# Designing a minibinder against the glycine cleavage system H protein

This site on the glycine cleavage system H protein posed a desolvation problem. Its strands, helices and loops carried many carboxylates alongside a few aromatic and aliphatic side chains, and covering a carboxylate means compensating for the water it loses. All structures and outcomes here came from a structure prediction model, so real binding may differ.

Target sequence: MTKVEDYDMPEELYYHQEHMWAKVEGDKVKVGLSDFSQKLAGEISYIEMPEEGGQVNQDKVVGRYETGKWLGKIYAPVSGEVISINEDAEDDPTLINKDPYGEGWIFEMKMSDSAELANLMKGEKAVEWLKGEIAKHAKEKK

Starting 84-residue minibinder: DPELIFRIGRETFEEMLKHRPEFDEEMKRELLRQFLAFARELVREYVEKHGGDESDEKVLYRVVRREGFKFLMAQVDAHAAAQQ

In silico complex, binder last:
């Protein structure tokens, strides 16, 4: 498990600019909130997931979550069709806080255009990007 | 308790509404009334799909939290669309 400062960031995942992670296995993509995102958000009380069978488009909001003082957004990292949602996380959204890369996944989809992966970040590019995001957040807390 | 679902529904949904500045108090009361009108059906559908007992407070809280937030987000979307 790669760490960037205090945040876990698995090397095998793609990362969306709105801090979603994407695990790609063939044309299937599992999606969740990154460790950075869930730590900033705090404990999640409620979540709205995308509809199974629904079409999603890269960069668009497909769901929301609430932490008591923040209404967060869930973004589609790539375009395609939602094939399943994590009903355990729907029933207990704190799974996203406890295990963001494992049991805290949010939905799985079938990717319609694998070329869109070029718009995501992975490896060293993702690490450098997250360092920049951490620095920005530190300034905003002032 | 035959009023249990309405008590749990009111408590939970009012908490969700607390931080929705786009709705005034009249609209919040109307949204609560609308949600409560379907609360029993939502619990029945959940139990049919997932098992459990319609009288179990844990089941009622789970259903109301899940379906209440989903309903509220749909209303937030409808409100935003009406502003255009």
């Amino acid at each position: 498990m790669t760490k960037v400062e205090d945040y876990d960031m698995p090397e095998e995942l793609y990362y969306h600019q709105e801090h979603m992670w994407a695990k790609v296995e063939g044309d299937k993509v599992k999606v969740g909130l990154s460790d950075f995102s869930q730590k900033l958000a705090g404990e999640i009380s409620y979540i709205e997931m995308p509809e199974e069978g629904g079409q999603v488009n890269q960069d668009k909001v497909v769901g929301r979550y609430e932490t008591g003082k923040w209404l967060g957004k869930i973004y589609a990292p790539v375009s395609g069709e939602v094939i399943s949602i994590n009903e355990d996380a729907e029933d207990d959204p704190t799974l996203i806080n406890k295990d963001p890369y494992g049991e805290g996944w949010i939905f799985e989809m079938k990717m319609s255009d694998s070329a869109e992966l070029a718009n995501l970040m992975k490896g060293e590019k993702a690490v450098e990007w997250l360092k920049g995001e951490i620095a920005k957040h530190a300034k905003e807390k002032k | 308790d035959p009023e249990l679902i309405f008590r749990i529904g009111r408590e939970t949904f009012e908490e969700m509404l607390k931080h929705r500045p786009e709705f005034d108090e009249e609209m919040k009361r109307e949204l609560l009334r609308q949600f409560l009108a379907f609360a029993r059906e939502l619990v029945r559908e959940y139990v049919e799909k997932h098992g459990g007992d319609e009288s179990d407070e844990k089941v009622l809280y789970r259903v109301v939290r899940r379906e209440g937030f989903k309903f509220l987000m749909a209303q937030v979307d409808a409100h935003a669309a009406a502003q255009q």

The binder initially docked mainly through helix 3. Each trial altered the parent sequence, meaning the best design up to that point.

## Trial 1: H19M

Predicted affinity rose sharply with H19M, which was carried forward. The histidine in binder helix 1 had only grazed target E66 and G68, whereas methionine packed against both and against target Y46. Binder E15 also gained a hydrogen bond and packing with that tyrosine. A flexible, nonpolar side chain probably fitted this surface better than the imidazole.

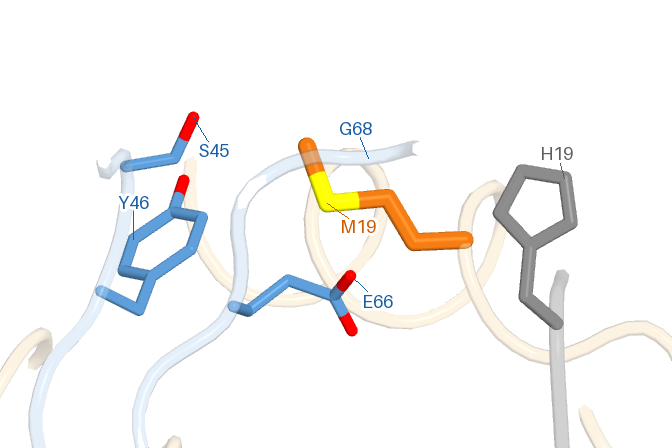
H19M near target S45, Y46, E66 and G68, with the old side chain gray, the new one orange and target residues blue. Each close-up shows one of several predicted models, with close polar atoms joined by dashes; a bond that most other predictions lack is treated as absent in the text.

## Trial 2: R62H

R62H scored far below the parent sequence. The helix 3 arginine had formed salt bridges with target E87 and D91, and with histidine the model found no reliable docking. A short, mostly neutral ring presumably could not replace the guanidinium between two carboxylates.

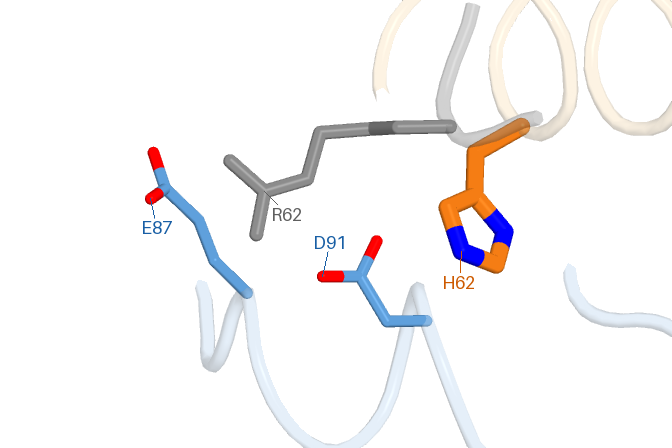
R62H with target E87 and D91.

## Trial 3: H50K

The H50K variant was expected to be a stronger binder and became the parent sequence. The helix 2 histidine had no consistent partner by this stage, while lysine formed a salt bridge with E52 in a target loop. Its length and positive charge likely suited this acidic edge.

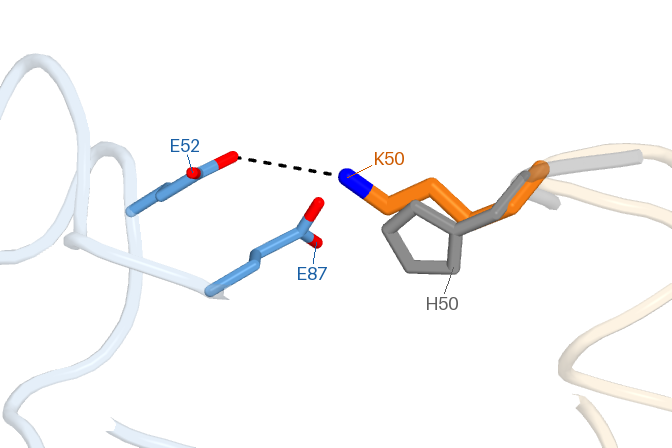
H50K with target E52 and E87.

## Trial 4: R62Y

With R62Y, predicted affinity fell steeply. Arginine had packed against target E87 and paired with both E87 and D91, but the tyrosine variant could not be placed with confidence. A bulky, neutral phenol seemed a poor match for the two acids.

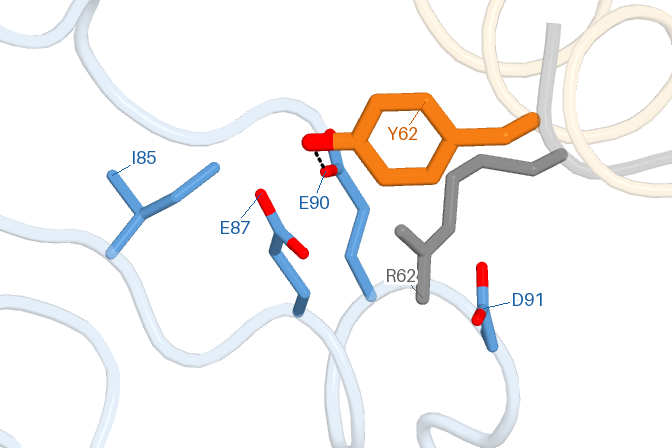
R62Y beside target I85, E87, E90 and D91.

## Trial 5: R66Q/F69E

R66Q/F69E was expected to be a much weaker binder, and its docking was uncertain. In helix 3, R66 had bridged target E87 and E90, while F69 had lain against target Y46, I47, E48, R64, Y65 and E66. One substitution removed a positive charge and the other put a carboxylate on a packing surface flanked by acids. Either could have been responsible.

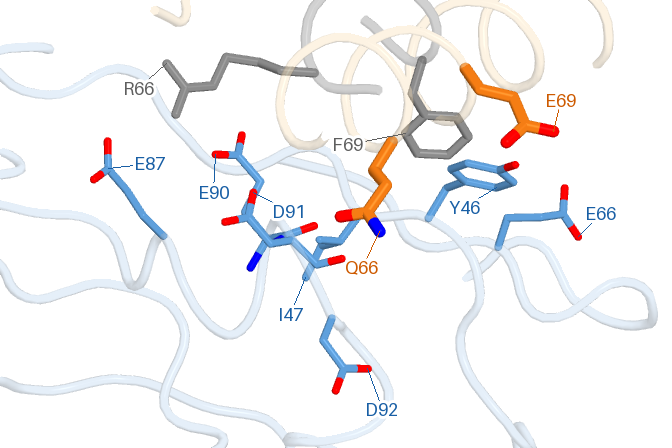
R66Q/F69E overlaid on the earlier pose, with target Y46, I47, E66, E87, E90 and D91.

## Trial 6: E15Q/K70R

E15Q/K70R scored well below the parent sequence. In helix 1, glutamine kept only a glancing contact with target Y46, where glutamate had packed and hydrogen-bonded. In helix 3, K70 had merely brushed target E48, and arginine reached the backbone of target M49. The salt bridges from binder K50 to target E52 and binder R66 to target E87 also disappeared. This trial alone could not separate the two substitutions.

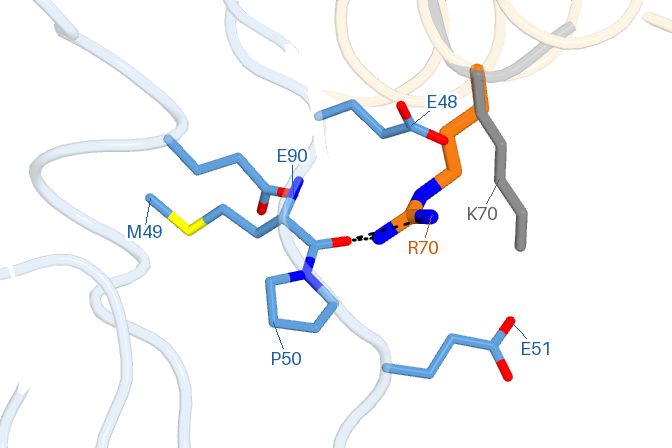
K70R among target E48, M49, P50, E51 and E90.

## Trial 7: F69M/D77F

Predicted affinity dropped a long way for F69M/D77F, and no dependable complex emerged. The pair removed both the aromatic ring lying on the target's strands and the salt bridge from binder D77, further along helix 3, to target R64. Methionine lacks the ring's flat face and phenylalanine cannot form a salt bridge, so both were plausible causes.

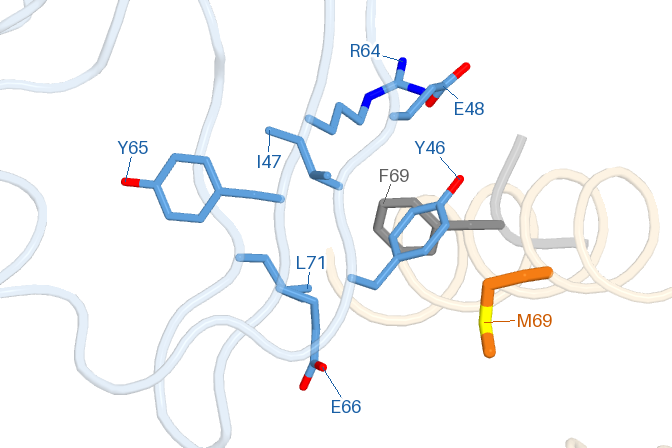
F69M with target Y46, I47, E48, R64, Y65, E66 and L71.

## Trial 8: R62K

R62K was expected to be a far weaker binder. Although the charge was preserved, the arginine's bridges to target E87 and D91 gave way to an unreliable docking. Charge alone was apparently insufficient: a guanidinium reaches further and spreads its hydrogen bond donors more widely than lysine's amine.

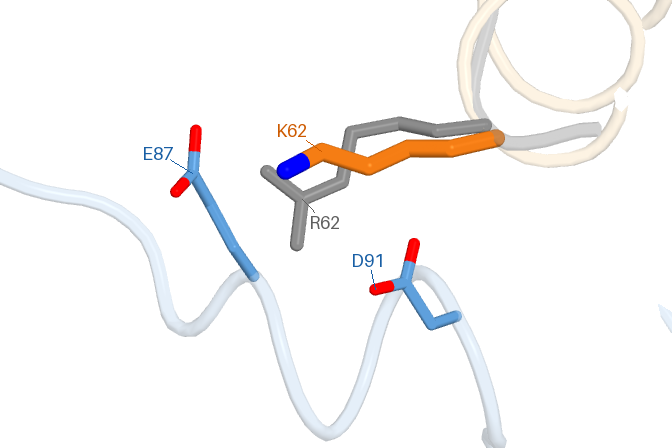
R62K overlaid on the earlier pose, with target E87 and D91.

## Trial 9: R65K

R65K caused a large fall in predicted affinity. This helix 3 arginine had hydrogen-bonded to the backbone of target S45 and D91 while packing on target Y46, and lysine kept only the packing. Binder F69 gained contact with target L71, but binder E15, K50 and R62 each lost an interaction. The guanidinium had probably fixed the helix in place by tying two target segments together.

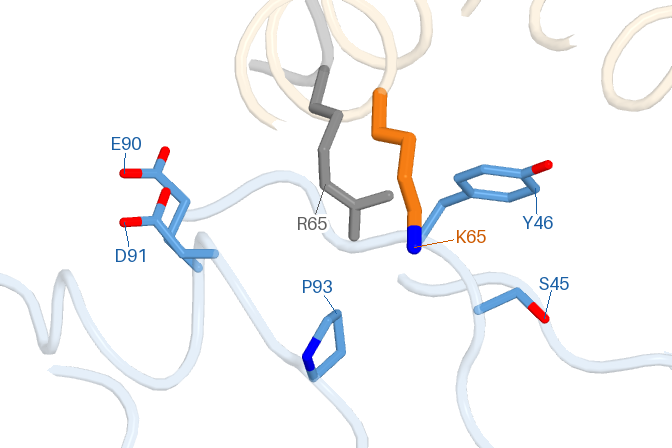
R65K with target S45, Y46, E90, D91 and P93.

## Trial 10: E15D/E67Y

E15D/E67Y scored above the parent sequence, and both substitutions were kept. The shorter aspartate retained the hydrogen bond to target Y46 but gave up the packing. Position 67, in helix 3, had no lasting target contact as either residue, so the contacts did not explain the gain.

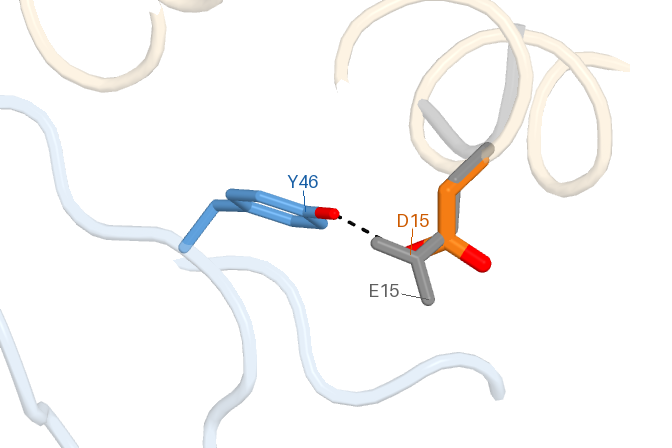
E15D beside target Y46.

## Trial 11: M73Q

Predicted affinity fell substantially with M73Q. The helix 3 methionine had packed against target R64 and L71, and glutamine held only R64. New contacts elsewhere, including a salt bridge from binder K70 to target E48, did not compensate. A polar amide was likely a poor cover for the leucine.

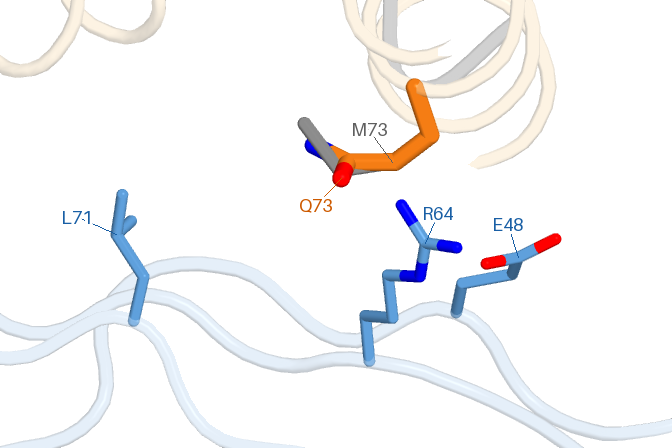
M73Q with target E48, R64 and L71.

## Trial 12: R20E/R65Y

R20E/R65Y scored far below the parent sequence and lacked a trustworthy binding mode. R20, in a binder loop, had paired with target E66, so glutamate would have faced a like charge. Tyrosine was also unlikely to reproduce the backbone hydrogen bonds from binder R65 to target S45 and D91. Their separate costs remained unknown.

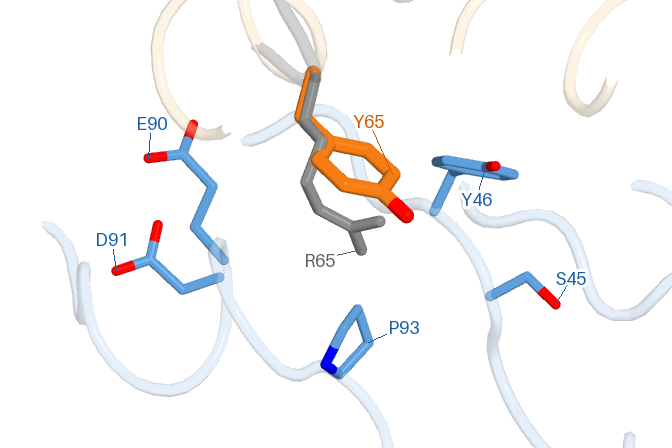
R65Y overlaid on the earlier pose, with target S45, Y46, E90, D91 and P93.

## Trial 13: R20K/R66L

The R20K/R66L variant was expected to be a much weaker binder. Lysine preserved the salt bridge to target E66. Leucine still packed against target E90 but lost the arginine's bridges to E87 and E90. Binder K50 picked up target E87 as binder R62 let go of it, and binder M73 left target L71. The lost charge at position 66 was the more obvious suspect, though it was not tested alone.

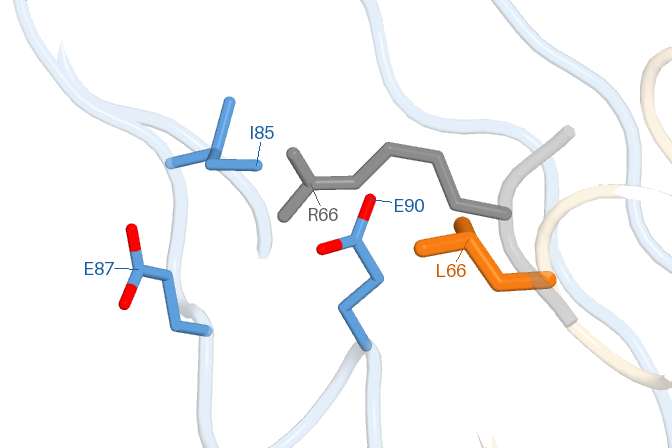
R66L with target I85, E87 and E90.

## Trial 14: D15E

Reverting with D15E left predicted affinity essentially level, so aspartate stayed. Glutamate kept the hydrogen bond to target Y46 and restored packing there, and binder T12 also touched the ring. Either acid evidently served. This pointed to E67Y as the source of the gain in trial 10, perhaps through an effect on the binder's own fold or net charge.

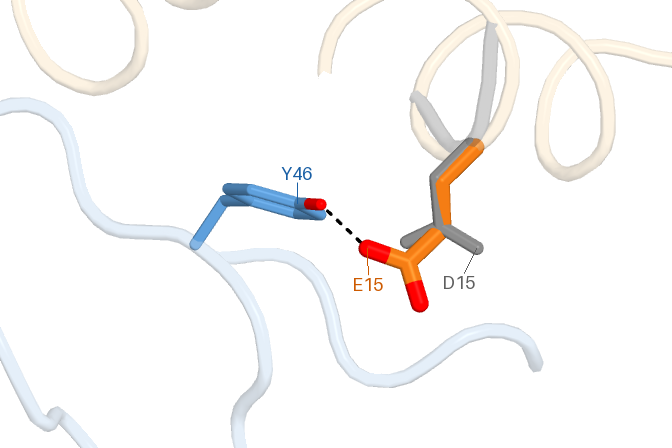
D15E beside target Y46.

## Trial 15: K70R

On its own, K70R scored about the same as the parent sequence and was not adopted. Both residues hydrogen-bonded to the backbone of target M49 and paired with target E51, although only lysine packed on target E48. This tolerance made E15Q the likelier cause of the drop in trial 6, with the caveat that the parent sequence had since changed.

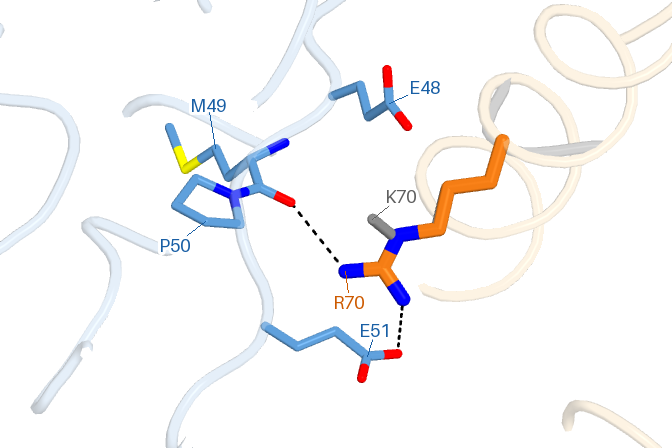
K70R with target E48, M49, P50 and E51.

## Trial 16: R20N

R20N brought a steep decline in predicted affinity. The salt bridge to target E66 was lost, and asparagine only skimmed target E66 and L71. Binder T12, M19 and K50 gained contacts without rescuing the design. Reaching that glutamate from the loop seemed to require a long, cationic side chain.

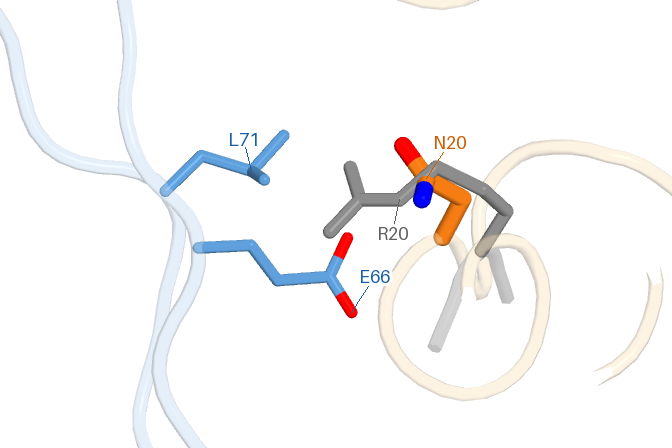
R20N with target E66 and L71.

## Trial 17: R62L

R62L scored far below the parent sequence. Leucine packed against target D91 but could pair with neither it nor E87. Binder K50 took up target E87 and binder R66 moved from E87 to D91, while binder R65 lost its bond to the D91 backbone. Neighboring cations apparently could not stand in for an arginine at this position.

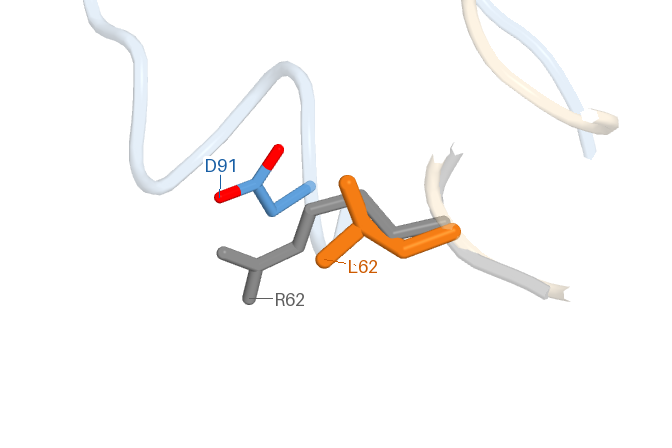
R62L with target D91, the old binder overlaid on the new pose.

## Trial 18: Y46P

Predicted affinity fell heavily with the binder substitution Y46P. This helix 2 tyrosine had only lightly touched target E87, and proline made no stable contact. Binder R62 lost target E87, binder R65 lost the target D91 backbone, and binder K50, R62 and R66 made new contacts with D91. Proline lacks a backbone NH, so it may have distorted the helix and displaced these residues indirectly.

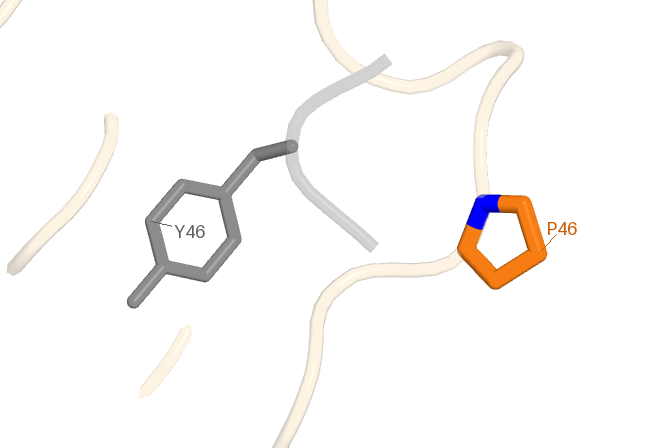
Binder Y46P, the old binder overlaid on the new pose, with no target residue close enough to draw.

## What the predictions favored at this site

The best design came from trial 10 and carried E15D/H19M/H50K/E67Y. It scored far above the starting design, with a confidently modelled interface.

Final sequence: DPELIFRIGRETFEDMLKMRPEFDEEMKRELLRQFLAFARELVREYVEKKGGDESDEKVLYRVVRRYGFKFLMAQVDAHAAAQQ

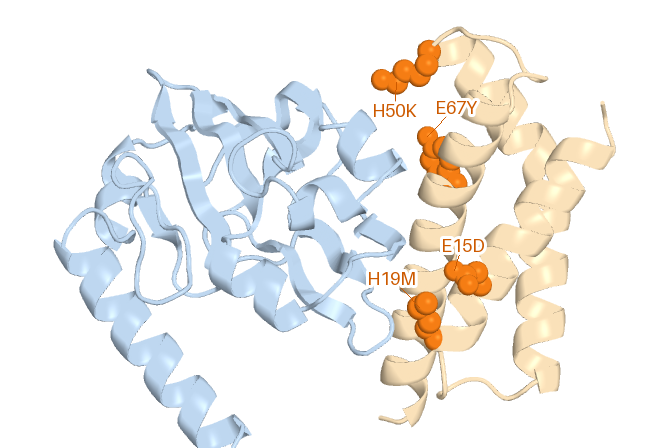
The final complex, with the target pale blue, the binder pale orange and side chains that differ from the start as orange spheres.

The predictions favored a nonpolar center ringed by well-placed charges. Binder F69 and M73 covered the target's strands, and M19 extended the packing to target E66 and G68. Arginine was preferred at binder position 62, for target E87 and D91, and at 65, for the target backbone. Long cations suited binder positions 20, 50 and 70, facing target E66, E52 and E51, and either acid at 15 could engage target Y46. Binder F69, R66 and D77 looked worth keeping, although they were only changed in pairs, and Y67 appeared to help without steady target contact.

The changes to avoid were lysine at binder position 62 or 65, neutral residues at 20 or 62, a polar amide at 73 and proline at 46 in helix 2.